# Fitting a minibinder to a Streptomyces amidohydrolase-related protein

The surface this binder covers consists of an exposed strand edge and neighbouring helices, where hydrophobic side chains lie among charged ones. It belongs to an amidohydrolase-related domain-containing protein from Streptomyces capitiformicae. The 67-residue minibinder pairs its second strand with that edge and lays its helix alongside.

Target sequence: MRTVKPRPAHQAASESIHIHSAGCYSDRETYSEHFVTEESIAILAMLRSEVFTDFPSLRVMISHGGGSVPYQVGRWQAEVLHPGLGGNPDSERFETSLRRFWFDTVLHYPPSLELLLKLVGPDRVLFGTEKPGSGSAPNPETGLDFDDIKPVIEGFDFLTDADRKAVFEDNARAFFPGLKNHLA

Starting binder sequence: DESVTVVLTINVKAGTDIDELAKKIMKVIREIKKEYPDADISVIVDADPGDDDDDDDFDIDVDIFEV

Modelled complex:
């Protein structure tokens, strides 16, 4: 007798809140998506809080290139300005808000690296690879590992020499200014 | 007095409560500023699978460096 069941999606959503938050990790296929999801949530959590108002000099870096947020930036720009979604047309643009953060380069894919660098600017991006790690697999198209991204960044013709120096050196000094003797 | 640099590493986990994350970060920063009012603070947000028995939605590691 299953003809009068409530809509599955609505019933599943009300039942699954705890299951979802309990980390429905399967094998390693959902493992890495969890990382980028939680980092994306952290961006949104900090932006909806008073953390940057209360601490205007705070520097915050988001690992894994900011999770999904740079890829989904258009969605968040629309939502913060949209009255029908709880937004306000007079709000700060989300792209501007995103510049409060710094980002690493752990993305393993040249088009994603290009997107990040063009979106937030090379002055907000710190070189990092997580090597060795999940990206340390051979890419059959290049003969390098997927996380061998230094040559990728060096090769972007939209970057100046100063931009490359910022990404590889100066931004780390700016992000960790009291640690210059410890960064040797 | 001596300047200090503090690095907070926030290890976010599955099921992170969006409202509690920011409140906890701000609380930790306020505690640091009580002891080191001129502290220069940098925050790194990273993901960590965490301990399966851990009740926290996230972990905060605090590293303090004298200039």
């Amino acid at each position: 007798m299953r003809t009068v069941k409530p809509r599955p999606a609505h019933q599943a959503a009300s039942e699954s809140i705890h299951i979802h938050s309990a980390g429905c990790y399967s094998d390693r296929e959902t493992y890495s998506e969890h990382f980028v999801t939680e980092e994306s949530i952290a961006i949104l959590a900090m932006l909806r809080s008073e953390v940057f108002t209360d601490f205007p000099s705070l520097r915050v870096m988001i690992s894994h290139g900011g999770g999904s947020v740079p890829y989904q930036v258009g969605r968040w720009q629309a939502e913060v300005l949209h009255p029908g979604l709880g937004g306000n047309p007079d709000s700060e643009r989300f792209e501007t808000s995103l510049r409060r953060f710094w980002f690493d380069t752990v993305l393993h894919y040249p088009p994603s690296l290009e997107l990040l660098l063009k979106l937030v600017g090379p002055d907000r991006v710190l070189f990092g690879t997580e090597k060795p790690g999940s990206g340390s697999a051979p890419n059959p198209e290049t003969g390098l590992d997927f996380d061998d991204i230094k040559p990728v960044i060096e090769g972007f013709d939209f970057l100046t020499d100063a931009d490359r120096k910022a990404v590889f050196e100066d931004n780390a000094r700016a992000f960790f200014p009291g640690l210059k003797n410890h960064l040797a | 007095d001596e300047s200090v640099t503090v690095v907070l590493t926030i290890n976010v986990k599955a099921g992170t409560d969006i409202d509690e994350l920011a409140k906890k970060i701000m609380k930790v920063i306020r505690e640091i500023k009580k002891e080191y009012p001129d502290a220069d603070i940098s925050v790194i947000v990273d993901a960590d699978p965490g301990d399966d028995d851990d009740d926290d939605d996230f972990d905060i590691d605090v590293d303090i460096f004298e200039v």

Every structure and binding effect described here is predicted by computation, not measured. Each step applies swaps to the incumbent, the best binder so far.

## Step 1: L21V, V45P, A47F

With L21V, V45P and A47F, predicted affinity falls sharply, and no reliable pose emerges. In the starting binder, Val45 forms backbone hydrogen bonds with target Met61 and Ser63, Ala47 rests against target Phe35 and Glu39, and Leu21 meets target Ala42. Proline lacks an amide hydrogen and probably disrupts the strand pairing, while phenylalanine may be too bulky.

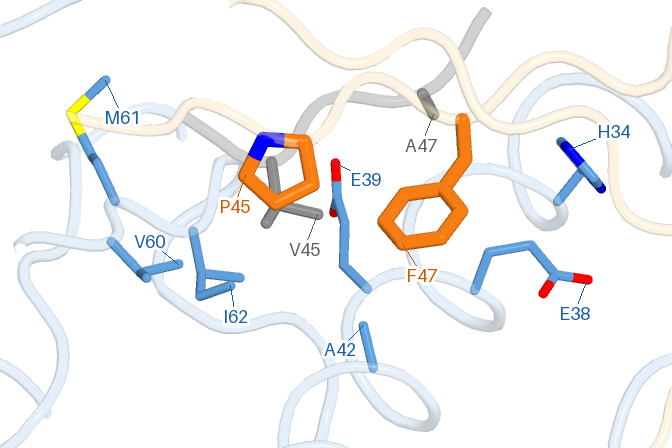
V45P and A47F near target Glu39, Met61 and Ile62, with old side chains gray, new ones orange and target residues blue. Dashes in these pictures mark polar contacts in a single prediction; the description keeps to bonds found in a majority of the models.

## Step 2: L21V, K33R, F65Y

The swaps L21V, K33R and F65Y come out behind in the prediction. On the binder helix, the shorter Val21 loses target Ala42, and Arg33 only grazes target Phe55, as lysine did. On the third strand, Tyr65 keeps target Leu179 but loses His182. The pose shifts and binder Ile18 leaves target Arg48, suggesting looser helix packing.

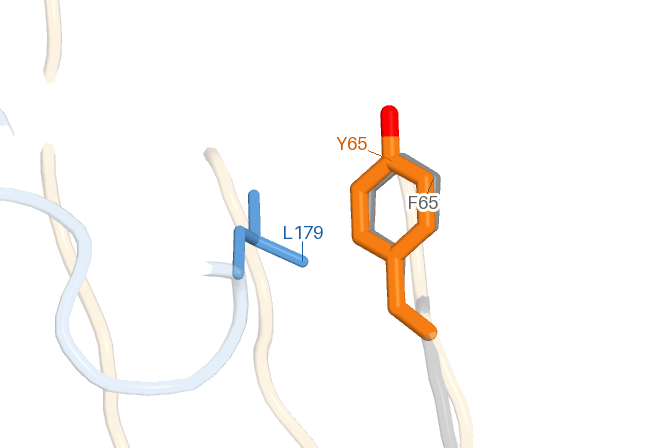
F65Y beside target Leu179, with the old binder overlaid on the new pose.

## Step 3: L21M, M26H, S42T

After L21M, M26H and S42T, predicted binding is reduced. The binder's placement becomes uncertain, leaving only its old contacts as a guide: Leu21 against target Ala42, Met26 against target Glu50, Val51 and Phe55, and Ser42 hydrogen-bonded to target Arg59 and the Phe175 backbone. Histidine may be too polar for its patch, and threonine's extra methyl may crowd its site.

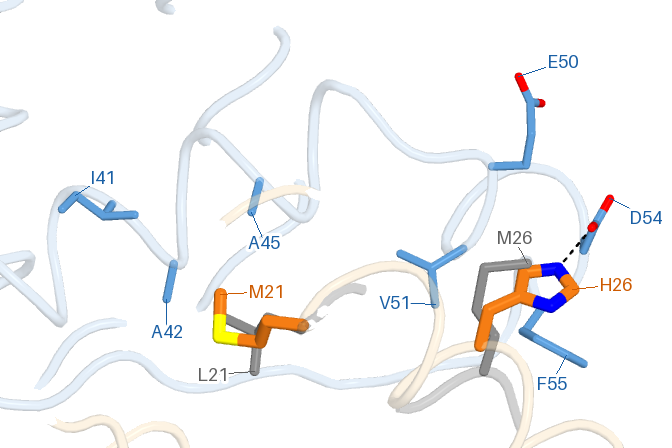
M26H and L21M near target Ala42, Val51 and Phe55.

## Step 4: T5N, M26E, A47M

With T5N, M26E and A47M, the modelled interface deteriorates. Binder Glu26 hydrogen-bonds to the backbone of target Val51 but approaches target Asp54, which probably repels it. In the shifted pose, Met47 reaches target His34 but gives up alanine's backbone hydrogen bond to target Glu39. On the first strand, Asn5 keeps target Gly178 and loses Leu179.

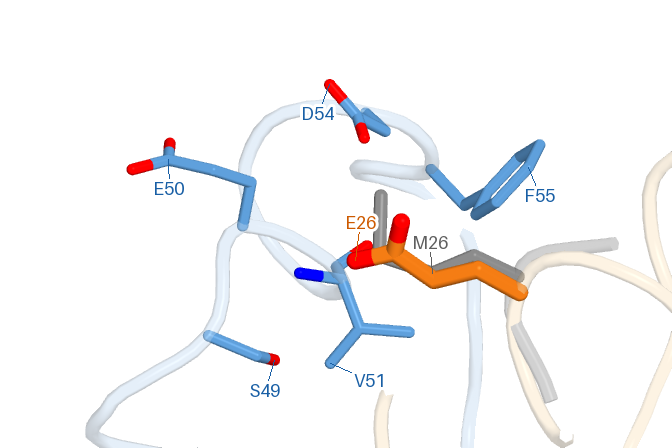
M26E near target Val51, Asp54 and Phe55.

## Step 5: T16A, I18M

The pair T16A and I18M comes out ahead in the prediction and replaces the starting design as the incumbent. In a binder loop, Ala16 surrenders threonine's hydrogen bond to target Glu38. On the helix, Ile18 touched target Ile41, Leu44, Ala45 and Arg48, whereas Met18 lies against target Ile41 and Ala42. The pose adjusts, bringing binder Lys33 onto target Phe55. Flexible methionine may let the helix settle better, though the contacts do not clearly explain the gain.

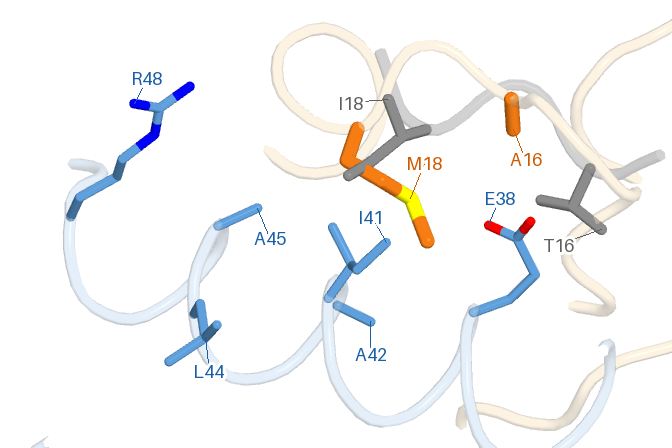
I18M and T16A near target Glu38, Ile41, Ala42 and Arg48.

## Step 6: I29V, F65Y

I29V and F65Y leave predicted binding essentially unchanged, and the incumbent stays. On the binder helix, the smaller Val29 keeps target Phe55 but loses Leu58. Tyr65 leaves target Leu179, and binder Val12 leaves target Glu38. These contacts appear dispensable here.

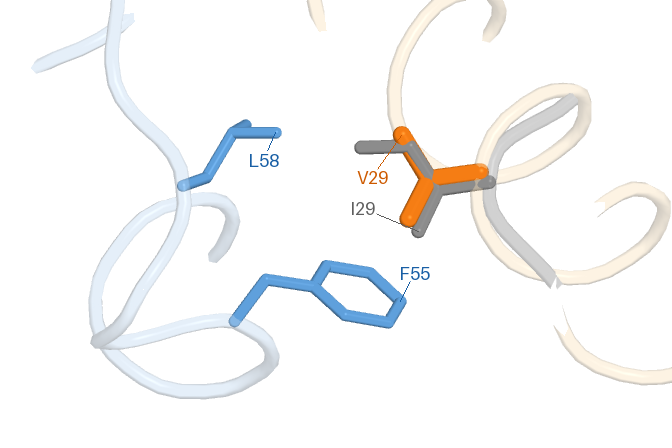
I29V beside target Phe55 and Leu58.

## Step 7: S42L, D59E

Following S42L and D59E, the modelled interface deteriorates greatly. Binder Leu42 contacts target Arg59, Phe175 and Phe176, but has no hydroxyl to maintain serine's hydrogen bonds. The pose moves, and binder Val7 and Lys33 lose target Phe176 and Phe55, respectively. Binder Glu59, at a previously unengaged position, merely brushes target Arg2, so leucine is the likelier cause.

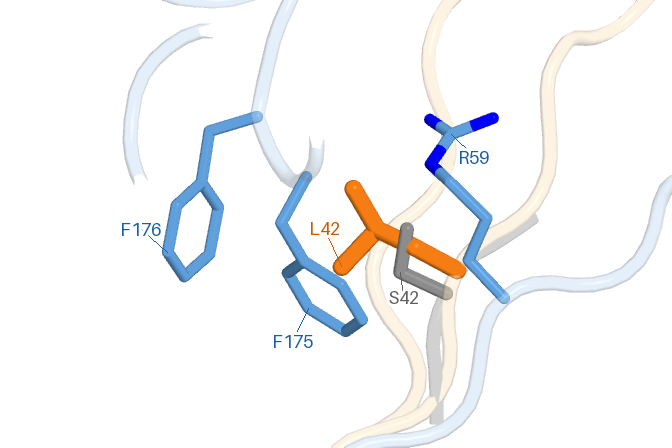
S42L among target Arg59, Phe175 and Phe176.

## Step 8: M26F, D48H, D52S

The combination M26F, D48H and D52S comes out far behind in the prediction. Binder Phe26 keeps methionine's partners and adds target Asp54. In the loop after the second strand, His48 leans on target Phe35, while position 52 remains unengaged. However, the binder shifts, breaking its Arg30 salt bridge to target Asp54 and its Lys33 contact with target Phe55. The rigid ring at 26 may displace the helix.

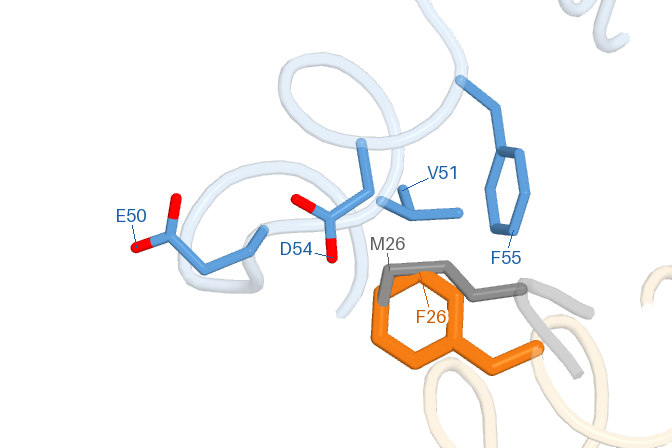
M26F beside target Glu50, Val51, Asp54 and Phe55.

## Step 9: R30V, I41V

With R30V and I41V, predicted affinity holds about level, and neither swap is kept. On the pairing strand, Val41 reaches target Leu58 as isoleucine did. Binder Val30 cannot form the salt bridge to target Asp54, which suggests that this bridge contributes little and does not by itself explain step 8.

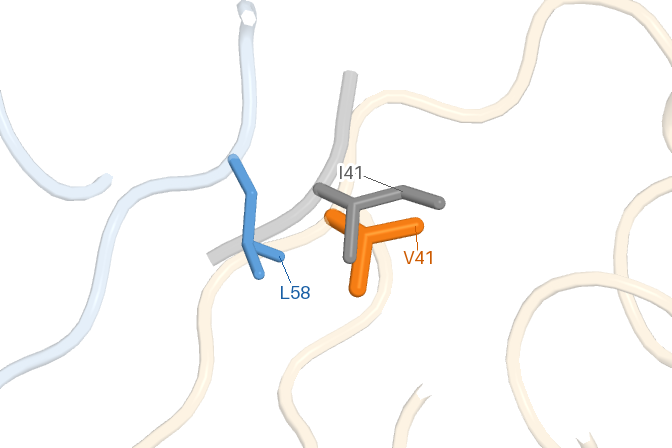
I41V beside target Leu58.

## Step 10: I25F, I29V, D56N

When I25F, I29V and D56N are combined, predicted affinity falls steeply. On the binder helix, Phe25 extends beyond target Met46 to Val51 and Leu58. Val29 again loses target Leu58, and loop residue 56 loses a faint contact with target Arg2. As the pose shifts, binder Ile44 leaves target Phe175, and binder Asp46 loses its hydrogen bond to target Ser63. Since I29V is tolerated in step 6, the large ring plausibly levers the pairing strand out of place.

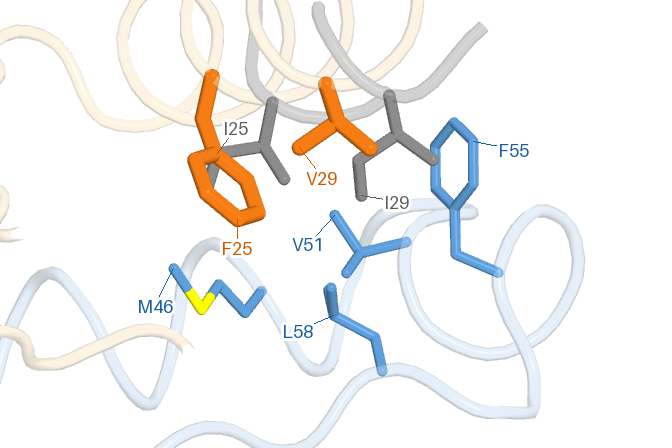
I25F and I29V near target Met46, Val51, Phe55 and Leu58.

## Step 11: A14P, D46S, F65R

With A14P, D46S and F65R, predicted binding is improved, and all three pass into the incumbent. Binder Asp46 sat near the like-charged target Glu39; Ser46 removes that charge while keeping the hydrogen bond to target Ser63. Loop residue Pro14 touches target His34 as alanine did, and Arg65 lets go of target Leu179. Relief of repulsion is a likely explanation, although the pose also shifts and no swap is tested alone.

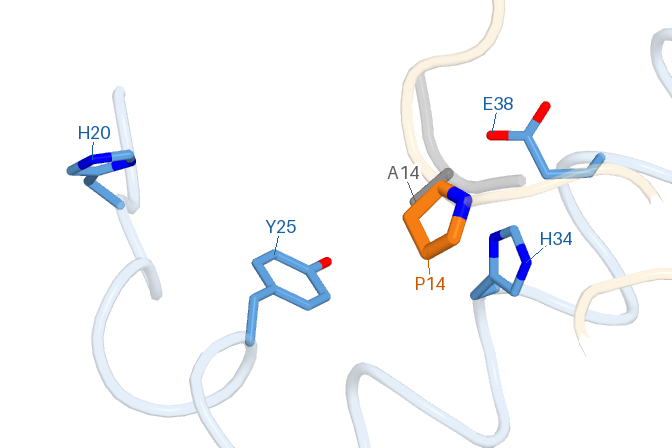
A14P near target Tyr25, His34 and Glu38.

## Step 12: D48E, V67A

After D48E and V67A, predicted binding is about the same, so the incumbent stands. Binder Asp48 skimmed target His34 and Phe35, and Glu48 skims only the latter. The terminal Ala67 loses a marginal contact with target Asn181. Neither swap disturbs a substantial interaction.

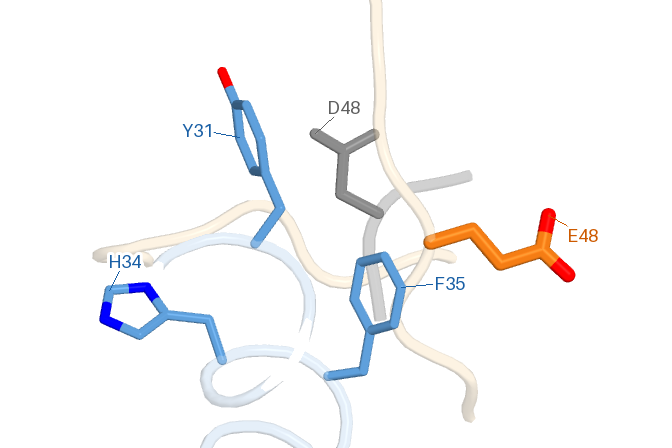
D48E near target Tyr31, His34 and Phe35.

## Step 13: A47I, D48N

A47I and D48N greatly reduce predicted binding, leaving no dependable model of the complex. In the incumbent, Ala47 sits against target Phe35 with its backbone hydrogen-bonded to target Glu39, while Asp48 makes only light contact. Together with steps 1 and 4, this suggests that position 47 has little room for a larger side chain.

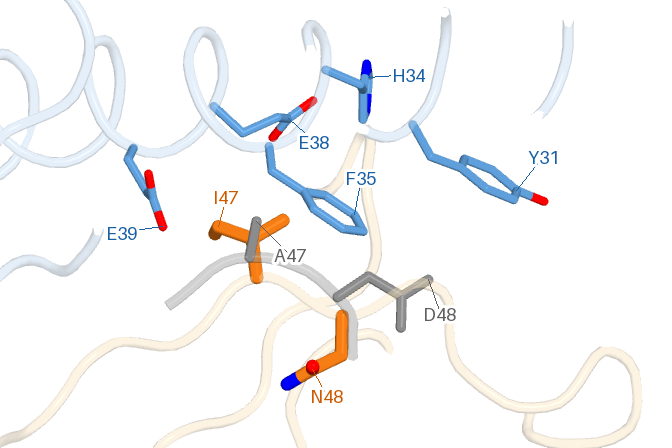
A47I and D48N near target His34, Phe35 and Glu39.

## Step 14: A22I, V45I, D48V

With A22I, V45I and D48V, predicted affinity rises, giving a new incumbent. On the binder helix, Ala22 hardly reached the target, but Ile22 rests on target Ala45 and Met46. Binder Ile45 preserves the strand pairing and extends valine's contact with target Ile62 to Ala42, Met46 and Val60. Val48 adds a backbone hydrogen bond to target His34. Fuller hydrophobic packing seems to outweigh the losses: binder Leu21 and Ile25 leave target Ala42 and Met46, and binder Arg30 loses its salt bridge.

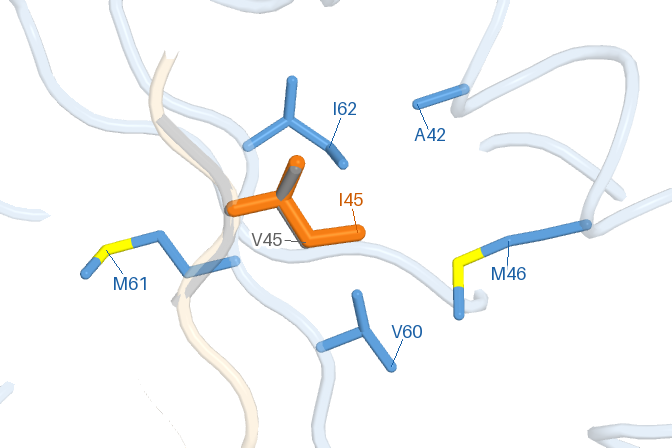
V45I among target Ala42, Met46, Val60 and Ile62.

## Step 15: S42V, P49D

S42V and P49D put the design behind the incumbent in the prediction. Binder Val42 touches target Arg59, Phe175 and Pro177 but forfeits serine's hydrogen bonds. In the loop, Pro49 lay against target Tyr31 and Phe35, whereas Asp49 retains only Tyr31. A carboxylate probably suits these aromatic rings poorly, and either swap could be responsible.

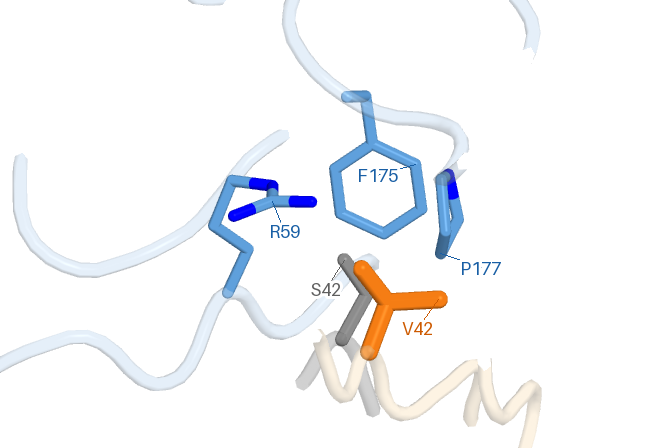
S42V beside target Arg59, Phe175 and Pro177.

## The resulting design

The best design carries T16A and I18M from step 5, A14P, D46S and F65R from step 11, and A22I, V45I and D48V from step 14. It comes out far ahead of the start in the prediction, with a confidently modelled interface.

Final binder sequence: DESVTVVLTINVKPGADMDELIKKIMKVIREIKKEYPDADISVIISAVPGDDDDDDDFDIDVDIREV

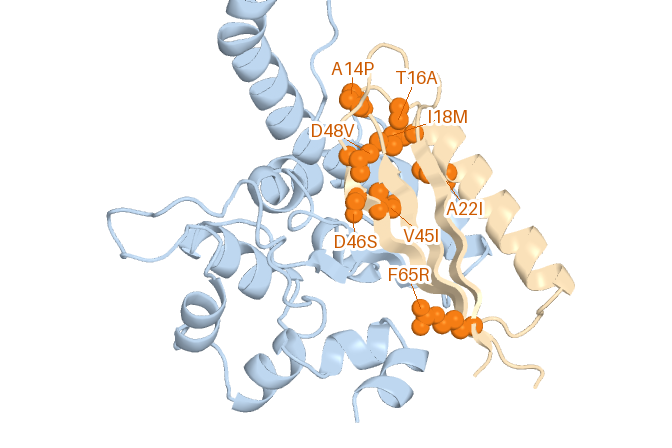
The final complex, with the target pale blue, the binder pale orange and side chains that differ from the start as orange spheres.

## What this target wants from a binder

Because the swaps come in groups, preferences at single positions are inferences. The predictions favor a strand whose backbone, at binder positions 41, 43 and 45, pairs with target Arg59, Met61 and Ser63. Along it they favor serine at 42 for hydrogen bonding, isoleucine at 45 for hydrophobic packing, uncharged serine at 46 near target Glu39, and small alanine at 47. Just beyond, binder Pro49 covers target Tyr31 and Phe35.

On the binder helix, they favor nonaromatic hydrophobic residues, with Met18, Ile22 and Met26 covering the target surface from Ile41 to Phe55. The salt bridge from binder position 30 and the contact from position 65 appear optional.

The predictions disfavor designs with proline at binder position 45, larger residues at 42 or 47, rings at 25 or 26, or acidic side chains beside target Glu39 or Asp54. Added bulk appears to help where it fills space without displacing the paired strand or the helix.